Client: The target is 2',3'-cyclic-nucleotide 3'-phosphodiesterase from Lipomyces.

Its sequence is: MPGHSLWLSPPPSSPIYNALESLIAQLSDDLFGGAAPNFAPHITLTSDIPLDADPNAVTEYAASTIEQQLKLDVTHVAYGPAYFKKIFLRIAKTPELVRLAGESRRKYVYLVAEDVRADDAAVTAREWEVNEYDPHISLVYSDEWPIREDKKIDIEARLETLFGEVGKTWLGGRISLVKTVGPADKWPVLAYKDL

The starting minibinder is: MTEEERKAFQAKFLAFKADIDAEMAALSGELGLFARARLRRQRDNEWFQENLPEIRAAFEGQDGDDKELEVYVLSMLNFI

Predicted starting complex, target first:
Amino acid sequence: MPGHSLWLSPPPSSPIYNALESLIAQLSDDLFGGAAPNFAPHITLTSDIPLDADPNAVTEYAASTIEQQLKLDVTHVAYGPAYFKKIFLRIAKTPELVRLAGESRRKYVYLVAEDVRADDAAVTAREWEVNEYDPHISLVYSDEWPIREDKKIDIEARLETLFGEVGKTWLGGRISLVKTVGPADKWPVLAYKDL
Amino acid sequence: MTEEERKAFQAKFLAFKADIDAEMAALSGELGLFARARLRRQRDNEWFQENLPEIRAAFEGQDGDDKELEVYVLSMLNFI
């Protein structure tokens, strides 16, 4: 079923945000001939947000679940066969990040189902957190697979330089509800809340 | 795993994802979102277990134990 996507991004004016945005564009141009789309750097908290959900209510609720300062930490780069998860940075799966994602999914994905009870939605969200949630920041969307070793070496060298300049941890950011329809560089933000 | 084997694995992965996405869409009028999400996870896990040796070979050197690999793969199957 189609739905909106709830995102957490680094603070939009931050050095890490700008560096990741530039890297996405550079990898497309330098390693994919400009064919990979540009898109805003983000961590998906959950997809499947109902199309009729109030965007402001969604982002306000997600922000309200944060009890302590939210710290984000890149662990490593990974590669996979899926178009939207091709070359990506894995993010440390900390309790506060997991709670933010899981409570958003519980309330807006599981709890809204016609046949669900509140305790069933909570149990399903906890299972999703453990078994399915893998927080990450995509750098490239592509059909290419496998990724050649010389490309991996190049990407990893670029990441080492980037993290040396801006670090690989940050605090807070922006929660956005995004309509992921059409070209990835044009996905509209329906609402946001700065943390 | 050879380059041809990796391409064949990608084709198998994408074919399964397309099939399960279509099955879930077809069930949307018959099952609620909660029931579909549970069913999808069961089907994804069954596919993962049936293909585990090939999956291990495809992701050799990427991520830790079989549980980490399961989370990684299942998240890709459910990702838009």

Consultant: Every structure and binding outcome we discuss is a computational prediction, not a measurement.

Client: Does F to V at position 34 make the binder less effective?

Consultant: No, it is predicted to be far more effective. In binder helix 2, F34 rests against target V116, D120 and T124. Valine trades D120 for target Y110, while binder R38 gains a salt bridge to target E127. Binder Y72 and L74 also pick up target R90 and E132, respectively, so the smaller side chain may let the binder seat better. This mutant becomes the template, the best design so far, on which substitutions are made and judged.

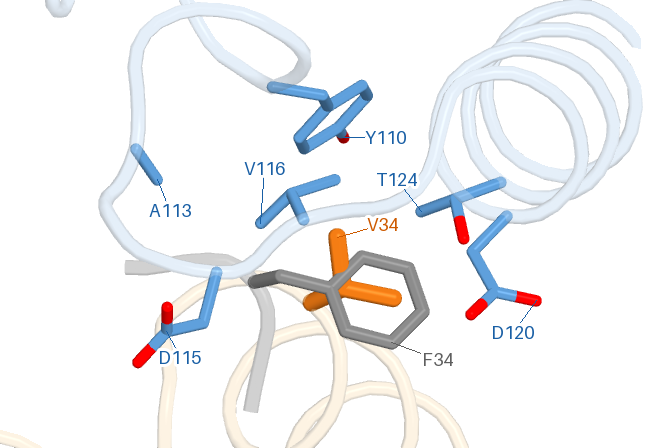
F to V at position 34 near target Y110, V116 and T124, with the old side chain gray, the new one orange and target residues blue. Dashes in these pictures mark polar contacts in a single prediction; the text follows the consensus of the predictions, so the two can differ.

Client: How do R to F at position 38 and R to H at position 41 alter recognition?

Consultant: Predicted recognition worsens sharply. Both helix 2 arginines form salt bridges with target E127; R38 also hydrogen-bonds to target T124, and R41 pairs with target E132. The mutant cannot be placed reliably, so its contacts are unknown. Losing both positive charges beside an acidic patch is a plausible cause, but neither substitution can be blamed alone.

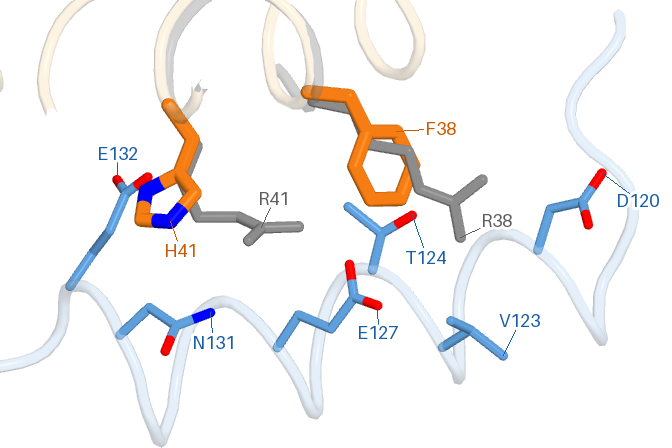
R to F at position 38 and R to H at position 41, with target T124, E127 and E132.

Client: Is R to K at position 38 an upgrade or a downgrade?

Consultant: Neither; it is a predicted sideways move. Arginine bonds to target T124 and E127, whereas lysine keeps the charge but only grazes them. Those bonds seem dispensable while binder R41 is present. The template keeps R38.

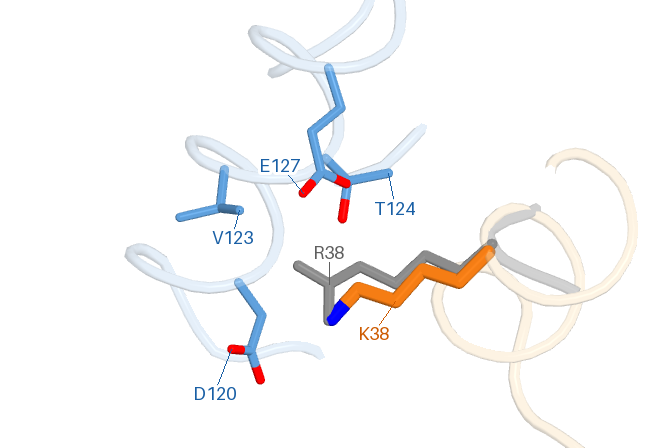
R to K at position 38, beside target T124 and E127.

Client: How do Y to M at position 72 and I to N at position 80 look for binding?

Consultant: Promising: predicted binding improves greatly. In binder helix 3, Y72 lies against target A78, F88 and R90 and hydrogen-bonds to the backbone of target Y79. Methionine instead meets target F88 and D134, and binder F59 gains contact with target G80. At the binder's tail, I80 leans on target F84, which asparagine only brushes. A flexible hydrophobic chain may fit position 72 better than a rigid ring, though either substitution could be responsible. Both enter the template.

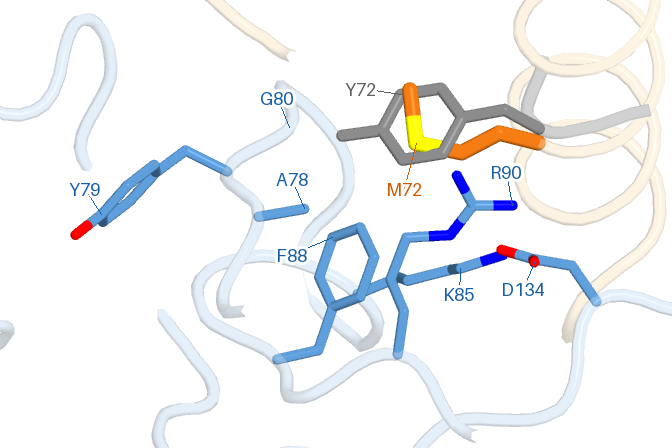
Y to M at position 72, among target Y79, F88, R90 and D134.

Client: Does the mutant with P to D at position 53 and K to D at position 67 outperform the template?

Consultant: No, they are predicted to perform alike. Position 53 has no stable target contact either way. Aspartate at 67 loses lysine's hydrogen bond to target N131, suggesting that this bond contributes little. Neither substitution is kept.

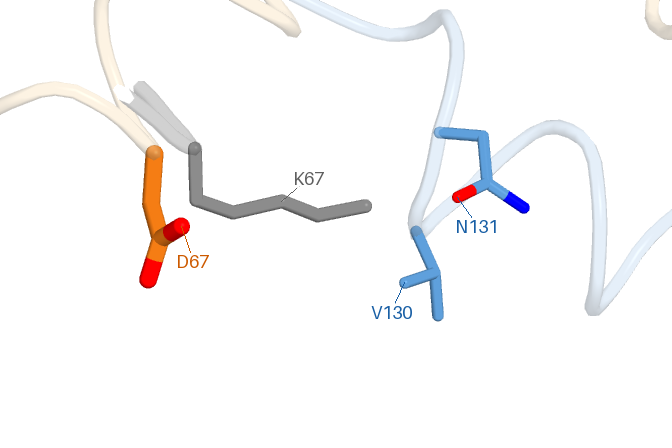
K to D at position 67, near target V130 and N131.

Client: Do R to S at position 6 and D to A at position 63 make it bind better?

Consultant: Yes, predicted binding goes up. In binder helix 1, serine retains arginine's contact with target P146 but loses a backbone hydrogen bond to target W145. Binder loop residue D63 has no steady partner in the template, and alanine only skims target R90, though neighbouring binder Q62 gains a backbone hydrogen bond to target H76. The contacts do not clearly explain the gain or assign it to either substitution. Both join the template.

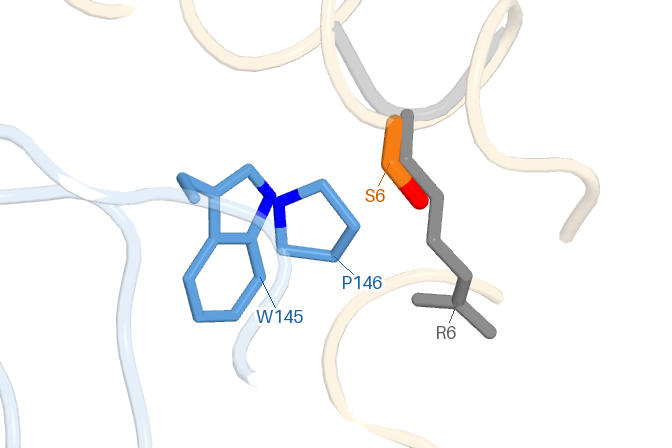
R to S at position 6, beside target W145 and P146.

Client: Do S to G at position 6 and V to I at position 71 render the binder less effective?

Consultant: No, it should be equally effective by prediction. Glycine exchanges serine's contact with target P146 for a backbone hydrogen bond to target W145. Isoleucine touches target N131 and E132 just as valine does, so its extra carbon finds no new partner. The template stands.

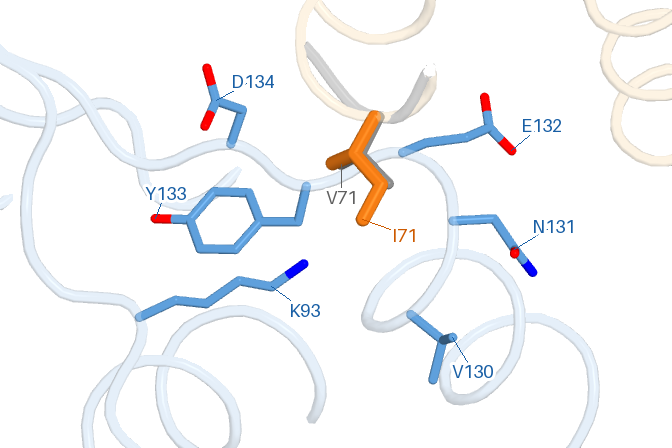
V to I at position 71, near target N131 and E132.

Client: How do R to M at position 38 and F to Y at position 79 affect recognition?

Consultant: Modelled recognition is essentially unchanged. Methionine gives up the salt bridge to target E127. Tyrosine keeps phenylalanine's contacts with target T44 and F84, hydrogen-bonds to that threonine and reaches target H136. The loss and gain may cancel, or both may be small. Neither substitution is carried forward.

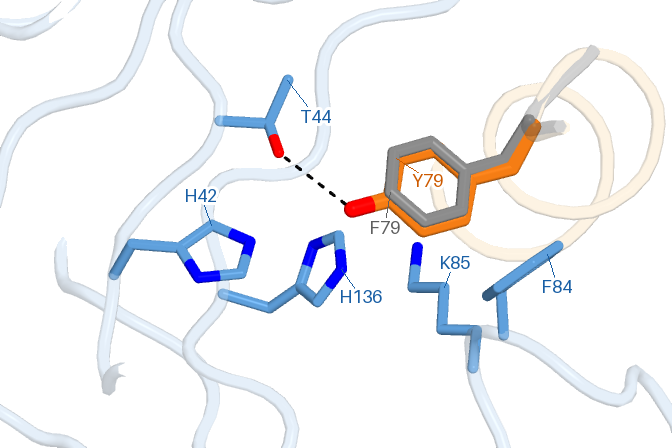
F to Y at position 79, with target T44, F84 and H136.

Client: Is M to L at position 72 with N to Q at position 80 an upgrade or a downgrade?

Consultant: Neither, according to the predictions. In the current template, M72 touches target F88, R90 and D134 and makes a backbone hydrogen bond to target K85. Leucine retains only F88, which may be the contact that matters. Both amides at binder position 80 hardly reach the target. The template is unchanged.

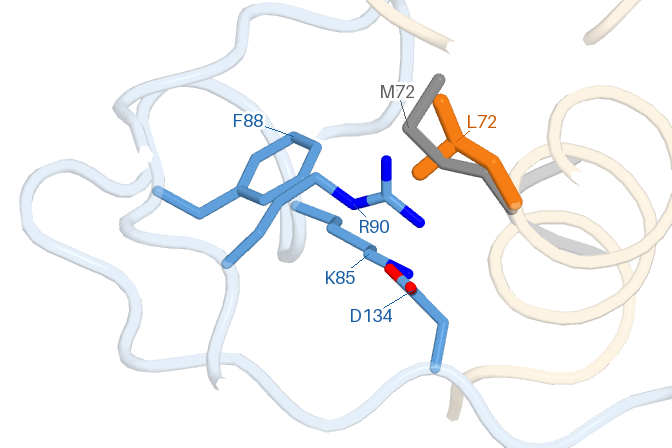
M to L at position 72, among target K85, F88, R90 and D134.

Client: How do F to L at position 9 and L to Y at position 33 look?

Consultant: Unremarkable, with predicted binding unchanged. Binder F9 only grazes target P81, so leucine has little to lose. At position 33, tyrosine keeps leucine's contacts with target V109, Y110 and A113 and adds a hydrogen bond to target D48. That bond may merely replace one with water. Neither is adopted.

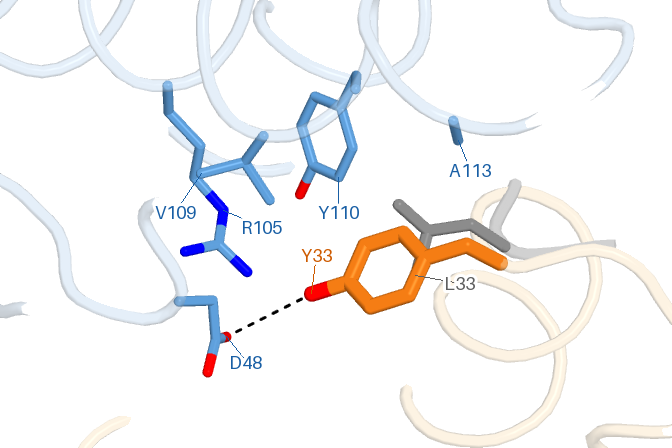
L to Y at position 33, near target D48, V109, Y110 and A113.

Client: Does F to D at position 79 outperform the template?

Consultant: No, their computed performance is similar. The phenyl ring sits against target T44 and F84, while aspartate just brushes target S47 and F84. Binder N78 also loses its hydrogen bond to target E132. Tolerating a small charged residue suggests that the ring supplies little, though the template keeps it.

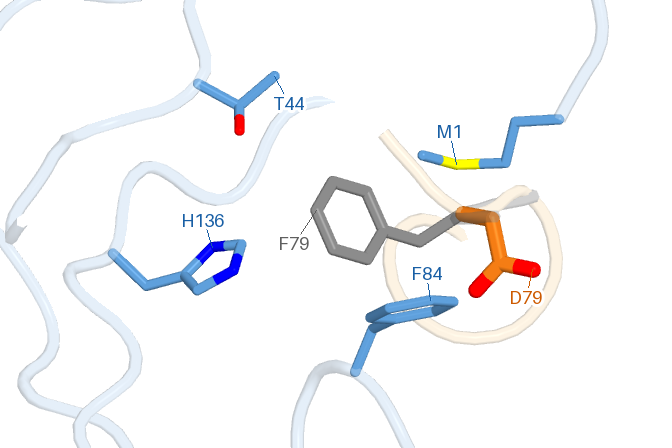
F to D at position 79, beside target T44, F84 and H136.

Client: Does V to Y at position 71 make it bind better?

Consultant: No, predicted binding stays about the same. Tyrosine preserves valine's contacts with target N131 and E132 and extends to target K93 and D134. There appears to be room for a ring, but covering more of this polar surface brings no evident reward. V71 stays.

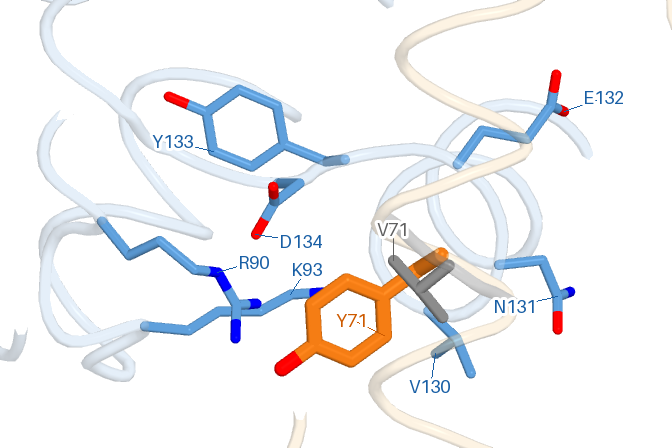
V to Y at position 71, with target K93, N131, E132 and D134.

Client: Do R to F at position 41 and F to A at position 79 make the binder less effective?

Consultant: No, it is predicted to be about as effective. Phenylalanine at 41 still lies against target N131 and E132 but cannot form arginine's salt bridges to target E127 and E132. Alanine at 79 loses target T44 and scarcely reaches target F84. Binder R38 remains and may supply enough positive charge for the acidic patch. Neither substitution is retained.

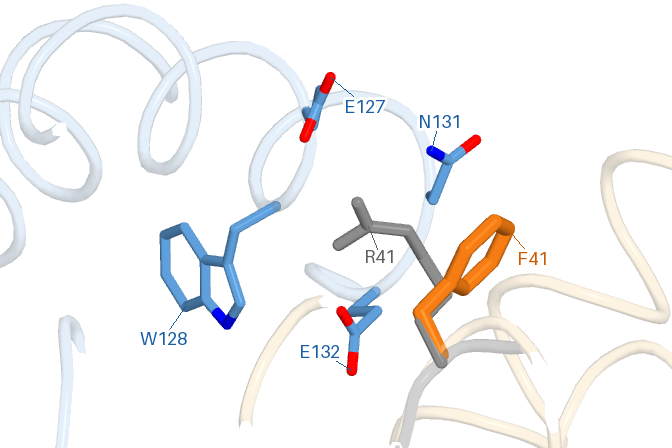
R to F at position 41, near target E127, N131 and E132.

Client: How does Q to Y at position 10 alter recognition?

Consultant: Predicted recognition holds steady. In binder helix 1, glutamine nestles against target P81 and W145 and hydrogen-bonds to the backbones of target P81 and D143. Tyrosine preserves all but the bond to P81, and its ring plausibly suits the proline and tryptophan surfaces. The template keeps Q10.

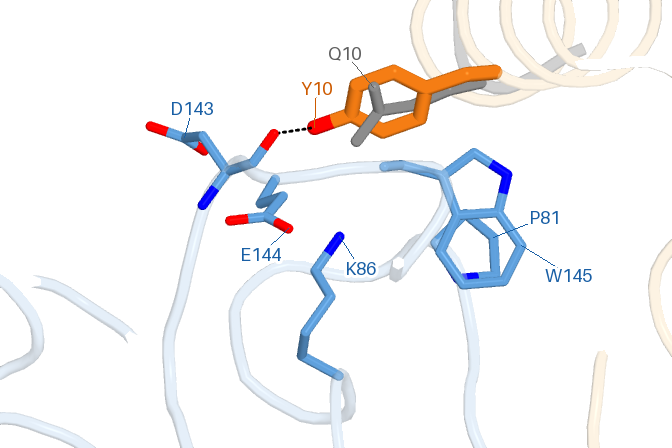
Q to Y at position 10, among target P81, D143 and W145.

Client: Is E to D at position 68 with F to Y at position 79 a step up or down?

Consultant: Neither; the modelled move is sideways. The shorter acid keeps the salt bridge to target R90 while losing glutamate's additional packing there, so charge may matter more than length. Tyrosine at 79 keeps target F84 but not T44, and its earlier hydrogen bond does not recur. The template stays.

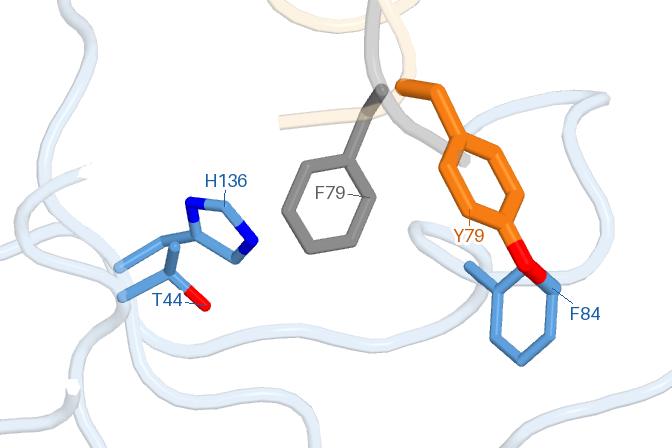
F to Y at position 79, near target T44, F84 and H136.

Client: How do L to E at position 74 and F to Y at position 79 look for binding?

Consultant: Unremarkable: expected binding is unchanged. Glutamate touches target E132 as leucine does, but brings like charges together, while binder D44 ceases to crowd that same acid. One repulsion may be replacing another. Tyrosine again keeps target F84 and loses T44. Neither substitution is taken up.

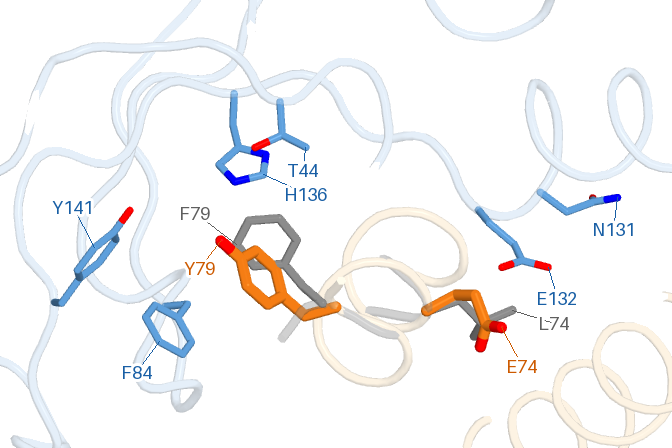
L to E at position 74 and F to Y at position 79, with target T44, F84 and E132.

Client: Does the mutant with E to K at position 23 and M to L at position 72 beat the template?

Consultant: No, they are predicted to bind alike. Position 23 makes no lasting target contact with either charge. Leucine again holds target F88 while dropping K85, R90 and D134, supporting the inference that methionine's wider reach is optional. The template remains as it is.

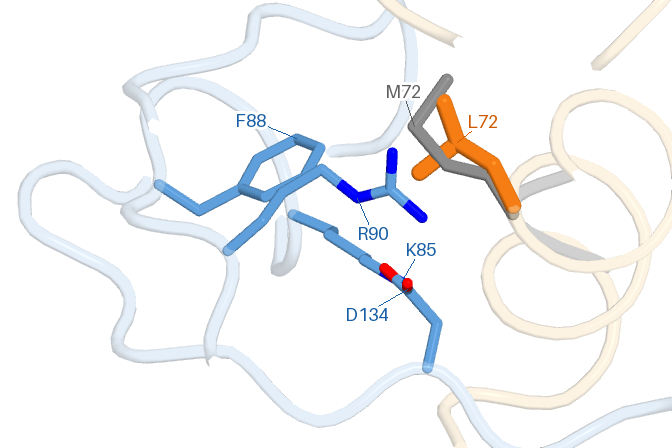
M to L at position 72, beside target K85, F88, R90 and D134.

Client: Does F to G at position 79 improve binding?

Consultant: No, computed binding stays about level. Removing the side chain gives up target T44 and F84, leaving a faint contact with target S47. As with aspartate and alanine, this suggests that the position contributes little. The template keeps F79.

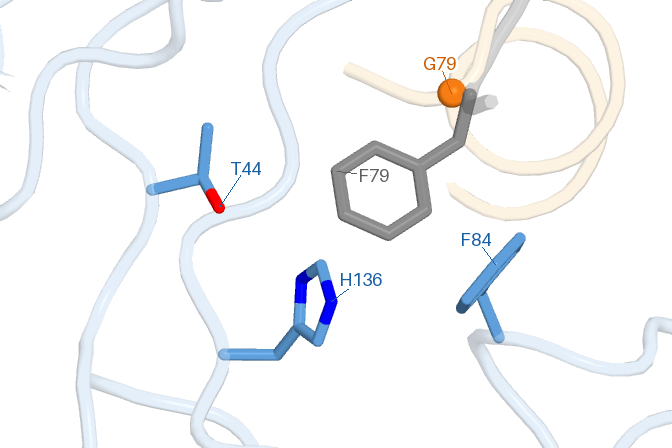
F to G at position 79, near target T44, F84 and H136.

Client: Which design is best overall?

Consultant: The one combining F to V at position 34, Y to M at position 72, I to N at position 80, R to S at position 6 and D to A at position 63. It is predicted to bind far better than the start, with a confidently modelled interface.

Its sequence is: MTEEESKAFQAKFLAFKADIDAEMAALSGELGLVARARLRRQRDNEWFQENLPEIRAAFEGQAGDDKELEVMVLSMLNFN

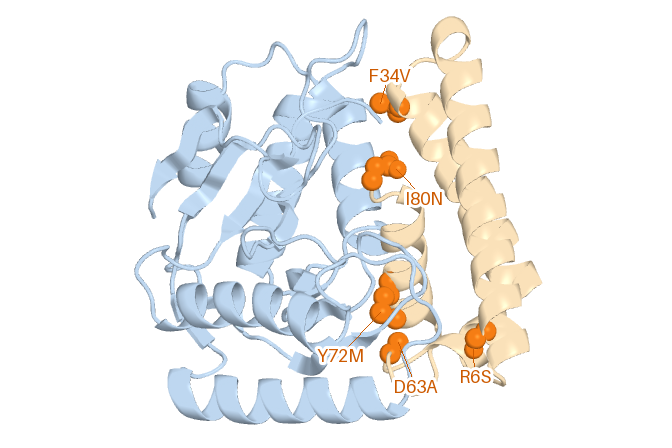
The whole final complex, with the target pale blue, the binder pale orange and side chains that differ from the start as orange spheres.

Client: What does this target want from a binder?

Consultant: The predictions most clearly favor compact valine over phenylalanine at binder position 34, against target V116 and T124. At position 72 they favor methionine or leucine against target F88, although that advantage is never separated from having a polar residue at position 80. Small residues at positions 6 and 63 are likewise favored as a pair.

Binder Q10, F13, F59 and M76 gather around the target loop from G80 to A82. Tyrosine also serves at position 10; the other three are hydrophobic and untested. An acid of either length at position 68 pairs with target R90. Extra bulk at positions 33 and 71 brings no predicted gain, and position 79 accepts anything tried, from glycine to tyrosine.

The predictions also favor keeping arginine at position 38 or 41, facing the target's acidic E127 and E132. Each can be replaced while the other remains, but the mutant replacing both fares far worse. Its particular side chains could share the blame, yet the cautious course is to avoid leaving that patch without a positive partner.